# Editing a Minibinder Against an Actinomycete Putative Kinase

The binder covered an exposed strand edge and the neighbouring helix of a putative kinase from Actinomycetes, a surface mixing small hydrophobic patches with charged side chains.

Target: MTRLLITRGLPASGKTTFARTLQPHVVRVNRDDLRRMLHGRRLYTDRAEAEVSLAQRAAVDALLGRGVSVIVDDTNLRDDAVRRWAATAARHGAGFEVHDFTDVPLEECIRRDAGRDEDDRVGADGIRRMHALYLAGPADGPGV

Starting binder, 63 residues: GKVVRFSPRQMRIFEGNPDKPPRVIRYALRSGGVDFSDYSDEDIEAILESDDDEEAIFRFLRR

This is the structural model for those sequences.
């Protein structure tokens, strides 16, 4: 009955809207909120990101270990992110779900992002870069 | 969005094979999402025992 859920998708693809429909019974863990909480702003240095990852993994492990279901509301576009969360679910004997929003068109994600509060905005260039790295066709790299 | 789902028992079957879930998930998403919790343990074990070949993984998606 304990579940680990993850979202996958570009910024502004609807991941957080979905994750919030599951609260409070499924606890939401989100890297942007951790970045702001731990460091006061989103730093993106290697050290800061390592500290965010440490806190994230610790929170998820502790919650699952107590039988609390968790949704990791992040882009999770890298294969190694999916691998790590699947392994985490397995270690805790939890069910595992991937909620994928990568079918939302790139230009729609950019449009939605532009309408977000400044503190939440990623920006068109960043979203296009994520799309090129992780979602573009065979010419640019592995597909999803 | 599309959903891929595994039961707790199925995640235990994948224990020790950390690369299988990402590969299986990738192919399940290509097919529009799959709720594997409805699949038998035998089907899941066959996926675990298959080669890493993408074609072998596709066999279970034809249900």
């Amino acid at each position: 009955m304990t579940r680990l859920l993850i979202t996958r998708g570009l910024p502004a693809s609807g991941k957080t809207t979905f994750a919030r429909t599951l609260q409070p019974h499924v606890v939401r863990v989100n890297r942007d909120d951790l970045r702001r909480m731990l460091h006061g702003r989103r730093l993106y240095t290697d050290r800061a990101e390592a500290e965010v990852s440490l806190a994230q993994r610790a929170a998820v492990d502790a919650l699952l270990g107590r039988g609390v279901s968790v949704i990791v509301d992040d882009t999770n576009l890298r294969d190694d992110a999916v691998r790590r969360w699947a392994a985490t679910a397995a270690r805790h004997g939890a069910g595992f779900e991937v909620h994928d929003f990568t079918d939302v068109p790139l230009e729609e994600c950019i449009r939605r992002d532009a309408g977000r509060d400044e503190d939440d905005r990623v920006g068109a260039d960043g979203i296009r870069r994520m799309h090129a790295l992780y979602l573009a066709g065979p010419a640019d790299g592995p597909g999803v | 969005g599309k959903v891929v789902r595994f039961s707790p028992r199925q995640m235990r079957i994948f224990e020790g094979n950390p690369d299988k879930p990402p590969r299986v998930i990738r192919y399940a998403l290509r097919s529009g999402g799959v709720d594997f919790s409805d699949y038998s343990d035998e089907d899941i074990e066959a996926i675990l025992e298959s080669d890493d070949d993408e074609e072998a993984i596709f066999r279970f998606l034809r249900r």

All structures and outcomes here were computed, not measured. Each mutant was compared with the parent, the best design so far, which stayed in place unless a mutant improved on it.

## 1. V3K + R5K

In the binder's strand, V3 rested on target H99 and R5 formed a salt bridge with target E97. Incorporating V3K + R5K was predicted to reduce affinity. Both lysines kept those neighbours, but the salt bridge vanished, suggesting that positive charge alone could not replace arginine's reach and geometry.

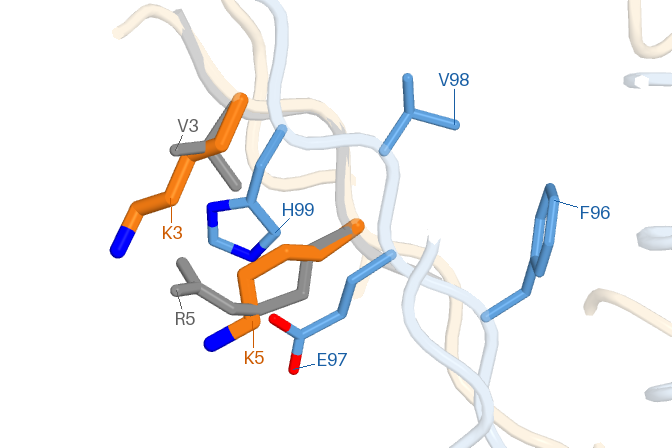
V3K and R5K beside target E97 and H99, with old side chains gray, new ones orange and target residues blue. Throughout, dashed lines are the polar contacts of just the one model drawn; only those that persist from model to model count as bonds in the text.

## 2. V4S + P8I

V4 was hydrogen-bonded, backbone to backbone, with target V98, while P8, in the first helix, lay against target A94 and G95. In this model, V4S + P8I left the binder far worse at binding. No reliable pose emerged. Serine favors strands less than valine, and isoleucine lacks proline's rigidity, so either could have been responsible.

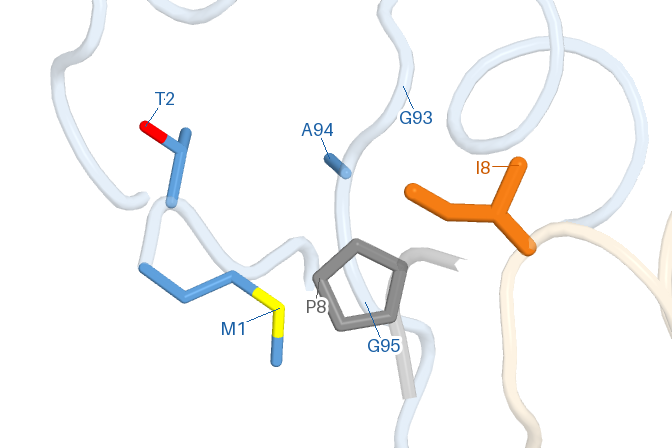
P8I near target M1, A94 and G95.

## 3. G1M + L29V

The binder's terminal G1 only grazed target D100, which L29 in the second helix also touched. For G1M + L29V, the predicted call was better, and this mutant became the parent.

Methionine settled against target F18, H99 and F101, plausibly covering an unused aromatic patch, while V29 stayed on D100. Binder K2 gained a salt bridge to target D103, and binder F6 took up side-chain contact with target F96 as I25 relinquished it.

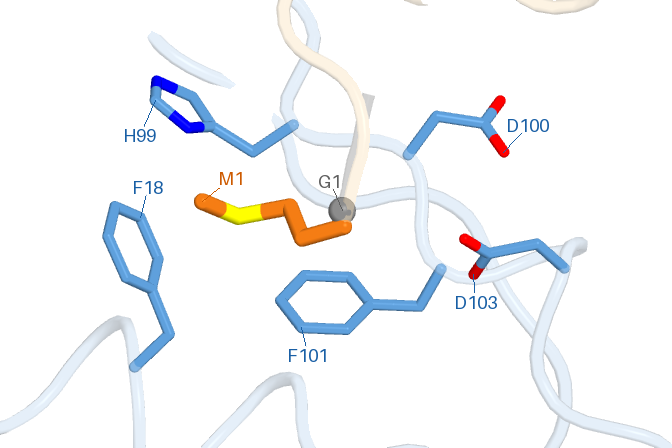
G1M among target F18, H99 and F101.

## 4. V4E + R5K

V4 paired with the backbone of target V98, and R5 with the charge of target E97. When V4E + R5K was applied, modelled binding weakened sharply, leaving no dependable pose. R5K had permitted docking in mutant 1, so suspicion fell on a glutamate placed beside hydrophobic V98.

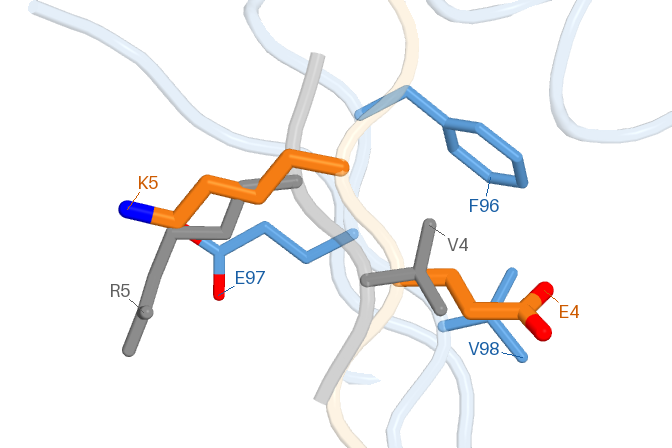
V4E and R5K alongside target F96, E97 and V98.

## 5. P22R + R26V

In the second helix, P22 sat against target D79, V82 and R83, and R26 formed a salt bridge with D79. Introducing P22R + R26V greatly lowered predicted affinity. R22 touched only R83, a like charge, and V26 scarcely reached D79. Repulsion and lost pairing probably contributed, and the distant bridge from K2 to target D103 also disappeared.

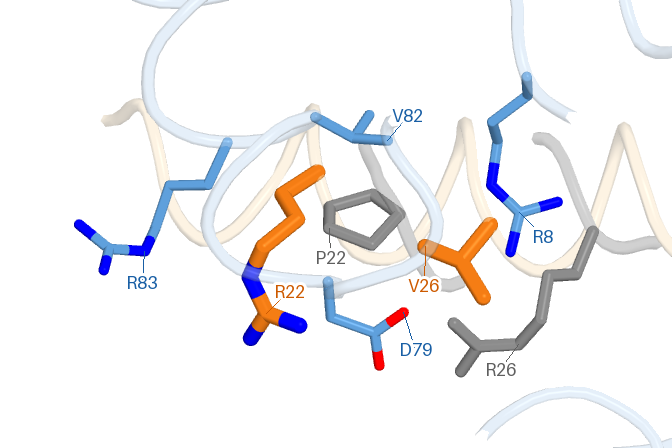
P22R and R26V facing target D79, V82 and R83.

## 6. I25V + L48I

I25 leaned on target V98, whereas L48, in the third helix, had no lasting target contact. Incorporating I25V + L48I was expected to boost affinity, and both edits were carried forward. V25 still met V98 and I48 stayed off the interface, so the contacts did not explain the gain.

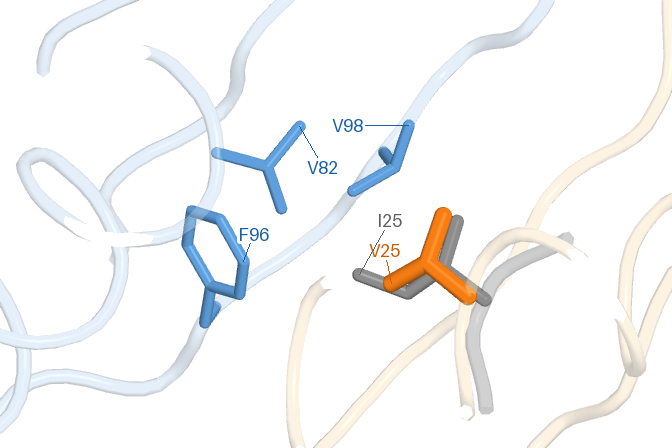
I25V near target V82, F96 and V98.

## 7. V4I + F6W

V4 and F6 paired with the backbones of target V98 and F96, and F6 also packed against F96. In this model, V4I + F6W made a much poorer binder. These contacts survived and I4 added packing on V98, but binder E15 left target A90. The larger side chains may have displaced the first helix.

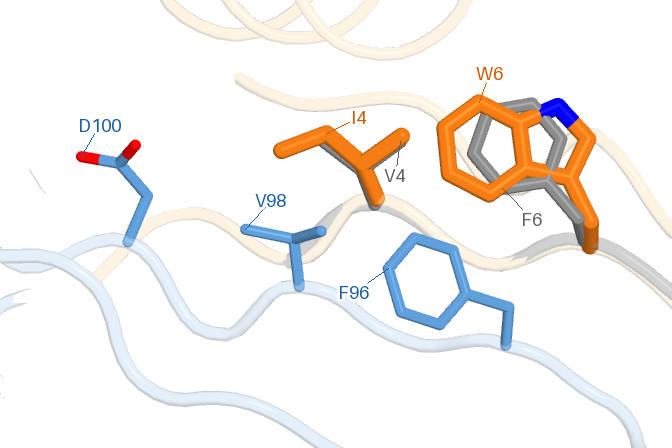
V4I and F6W opposite target F96 and V98.

## 8. P8I + P18Y

P8 nestled against target M1, A94 and G95, and P18, in the second helix, touched target R83. The predicted call on P8I + P18Y was far worse. As in mutant 2, which shared P8I, no credible pose formed. This implicated the loss of P8 without clearing P18Y.

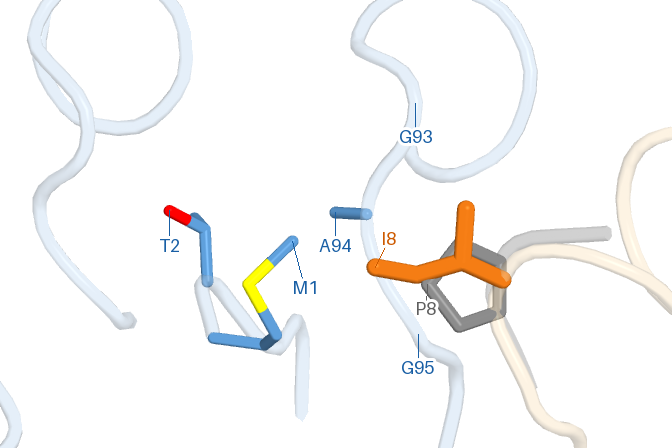
P8I beside target M1, G93, A94 and G95.

## 9. K2L + E54D

K2 bonded to the backbone of target D100 and paired its charge with target D103, while E54, in the fourth helix, made no steady contact. With K2L + E54D applied, computed binding weakened greatly. Leucine kept the backbone bond but offered D103 only a hydrocarbon, a likely cost. New contacts, including binder D54 with target P142, did not compensate.

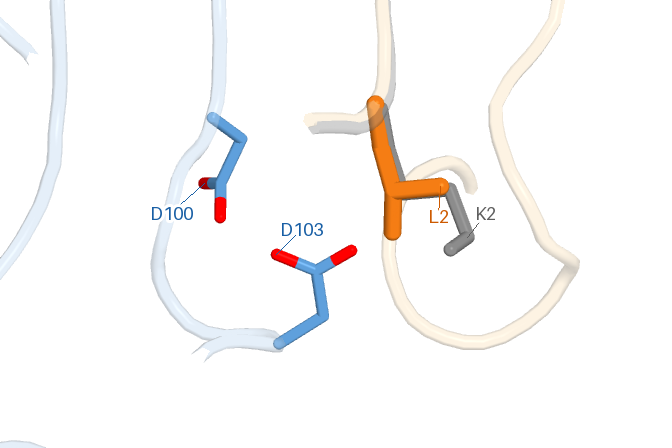
K2L next to target D100 and D103.

## 10. M1R + V25F

Binder M1 covered target F18, H99 and F101, and V25 touched target V98. Introducing M1R + V25F lowered predicted affinity steeply. R1 stayed on the patch and hydrogen-bonded to H99, while F25 spread onto target R8 and D100. However, binder K2 lost its salt bridge, and F6 and E15 their packing, perhaps because the added bulk shifted the binder.

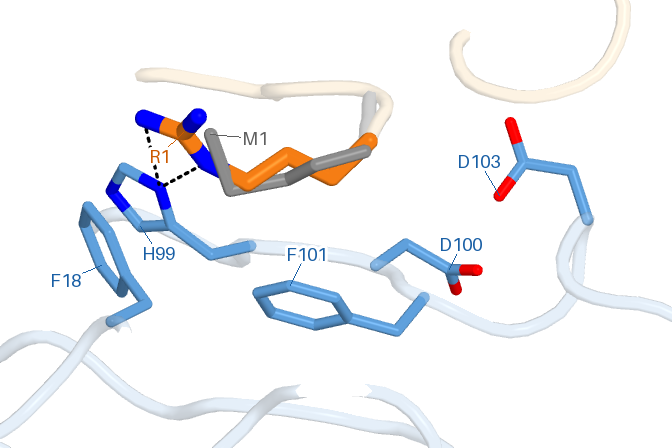
M1R against target F18, H99 and F101.

## 11. P21L + P22V

P21 touched target A86, and P22 touched target D79, V82 and R83. Incorporating P21L + P22V was predicted to improve affinity, making this mutant the parent. The new residues kept the same partners. Replacing prolines restores backbone hydrogen-bond donors, so a steadier second helix was one possible explanation, and a closer hydrophobic fit another.

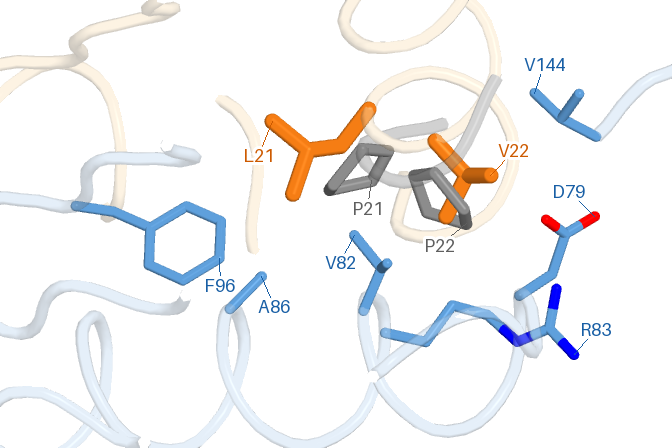
P21L and P22V along target D79, V82, R83 and A86.

## 12. K2S + F6I

K2 held the salt bridge to target D103, and F6 lay against target F96. In this model, K2S + F6I left binding much poorer. Strand pairing persisted, but both side-chain interactions were lost, along with packing of binder M11 on target A90 and V22 on target V82. Backbone bonds alone apparently could not compensate.

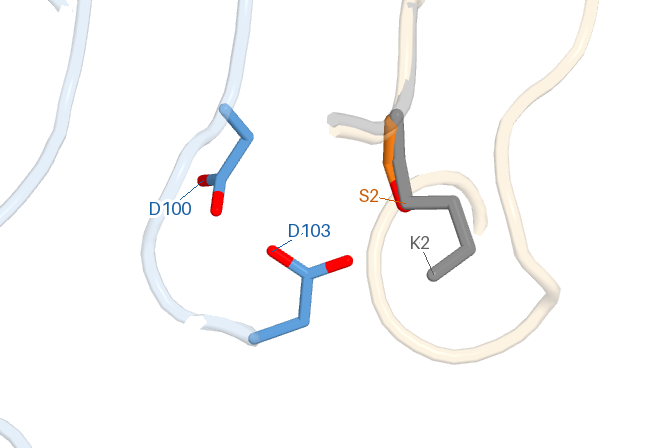
K2S near target D100 and D103.

## 13. L21I + V22Y

L21 rested on target A86, and V22 on target D79, V82 and R83. For L21I + V22Y, the predicted call was worse. I21 retained A86, but Y22 lost V82, and binder R26 no longer bridged to D79. The tyrosine ring may have fitted poorly where compact valine had sat.

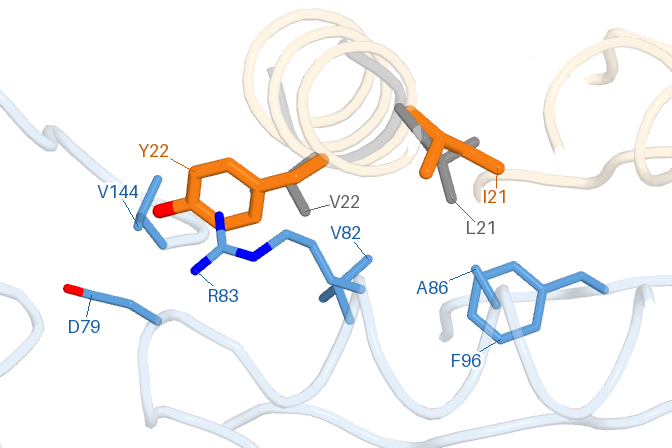
L21I and V22Y facing target D79, V82, R83 and A86.

## 14. M1N + E15F

Binder M1 lay across target F18, H99 and F101, and E15, in the first helix, touched target A90. When M1N + E15F was applied, modelled binding weakened. F15 remained on A90. N1 kept F101 and hydrogen-bonded to H99 but lost F18, suggesting that a short polar group covered this patch less well.

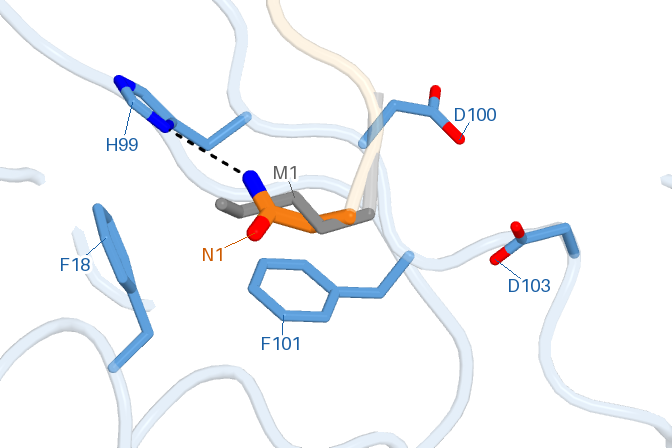
M1N beside target F18, H99 and F101.

## 15. L21M + R30N

L21 packed against target A86, while R30, in the second helix, had no consistent target partner. Introducing L21M + R30N lowered predicted affinity. N30 likewise found no partner, and M21 merely brushed A86, so leucine's shape probably suited this shallow spot better than flexible methionine.

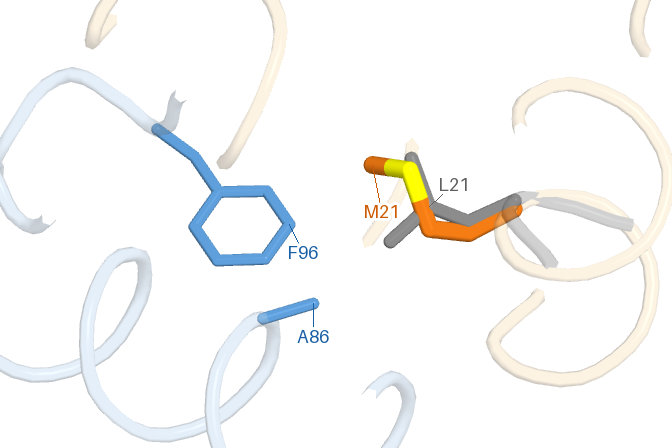
L21M near target A86 and F96.

## 16. V22E + R26N

V22 touched target D79, V82 and R83. R26 bridged to D79, hydrogen-bonded to the backbone of target G143, and lay along it and target V144. Incorporating V22E + R26N was expected to reduce affinity. E22 gained a salt bridge with R83 but left D79 and V82, and N26 lost all steady contact, probably being too short.

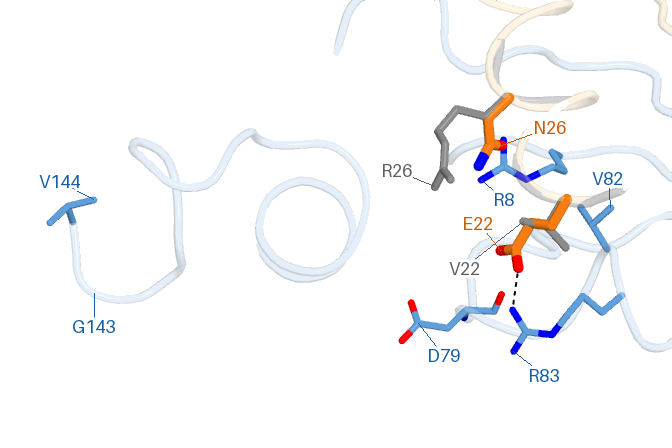
V22E and R26N near target D79, R83, G143 and V144.

## 17. P18W + V22E

P18 touched target R83, as did V22, which also met target D79 and V82. In this model, P18W + V22E left the binder about as good as the parent, which was retained.

W18 spread over target R83, A86, A87 and A90, and E22 packed on V82 and R83. Binder R26 lost its bridge to D79, and E15 left A90. The broader tryptophan contact may have offset these losses.

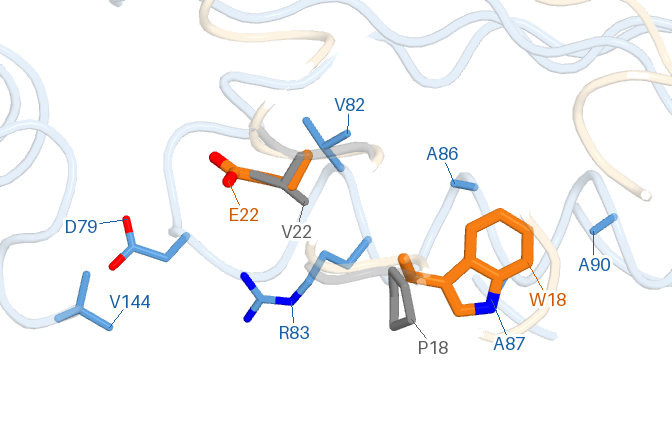
P18W and V22E over target V82, R83, A86, A87 and A90.

## 18. F6R + P8L

F6 paired with and packed on target F96, while P8 met target M1, A94 and G95. The predicted call on F6R + P8L was far worse, with no trustworthy pose. Placing a charge at a hydrophobic contact and removing the proline were both plausible causes.

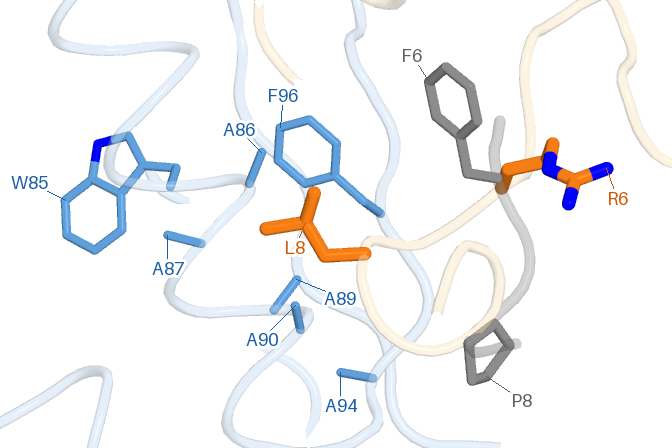
F6R and P8L, laid onto the parent's pose, near target A90, A94 and F96.

## The final design

Mutant 11 was the best overall, carrying G1M + P21L + P22V + I25V + L29V + L48I. It had a confidently modelled interface and was predicted to bind far better than the starting binder.

Final sequence: MKVVRFSPRQMRIFEGNPDKLVRVVRYAVRSGGVDFSDYSDEDIEAIIESDDDEEAIFRFLRR

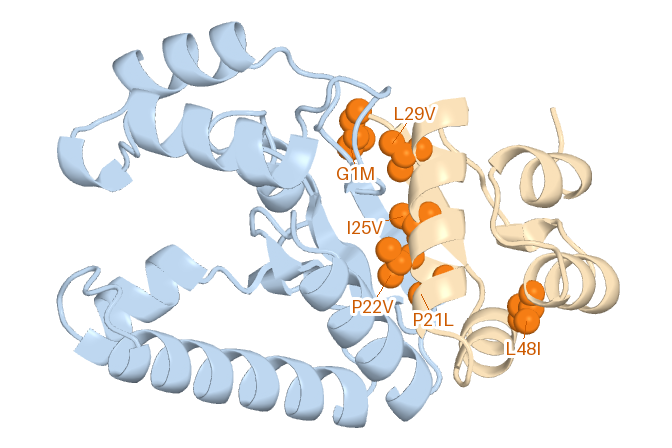
The final complex, with the target pale blue, the binder pale orange and side chains changed from the start as orange spheres.

## What the target wanted

Because edits came in pairs, individual preferences remained inferences. The predictions favored a binder strand paired through positions 2, 4 and 6 with target D100, V98 and F96. They preferred valine at 4 and phenylalanine at 6, flanked by methionine at 1 on the aromatic patch and proline at 8. Every mutant replacing that proline lost a reliable pose.

Along the binder's second helix, the predictions favored modest aliphatic side chains: leucine at 21 on target A86, and valines at 22, 25 and 29 against target V82, V98 and D100. Binder M11, never varied, also packed on the target helix.

Long basic side chains suited the target's acids, with binder K2 meeting D103, R5 meeting E97 and R26 meeting D79. The predictions argued against replacing these residues, putting polar groups at 1 or 4, or placing large rings at 22 or 25. Tryptophan at 18 was tolerated alongside V22E, but extra contacts alone did not ensure better predicted binding.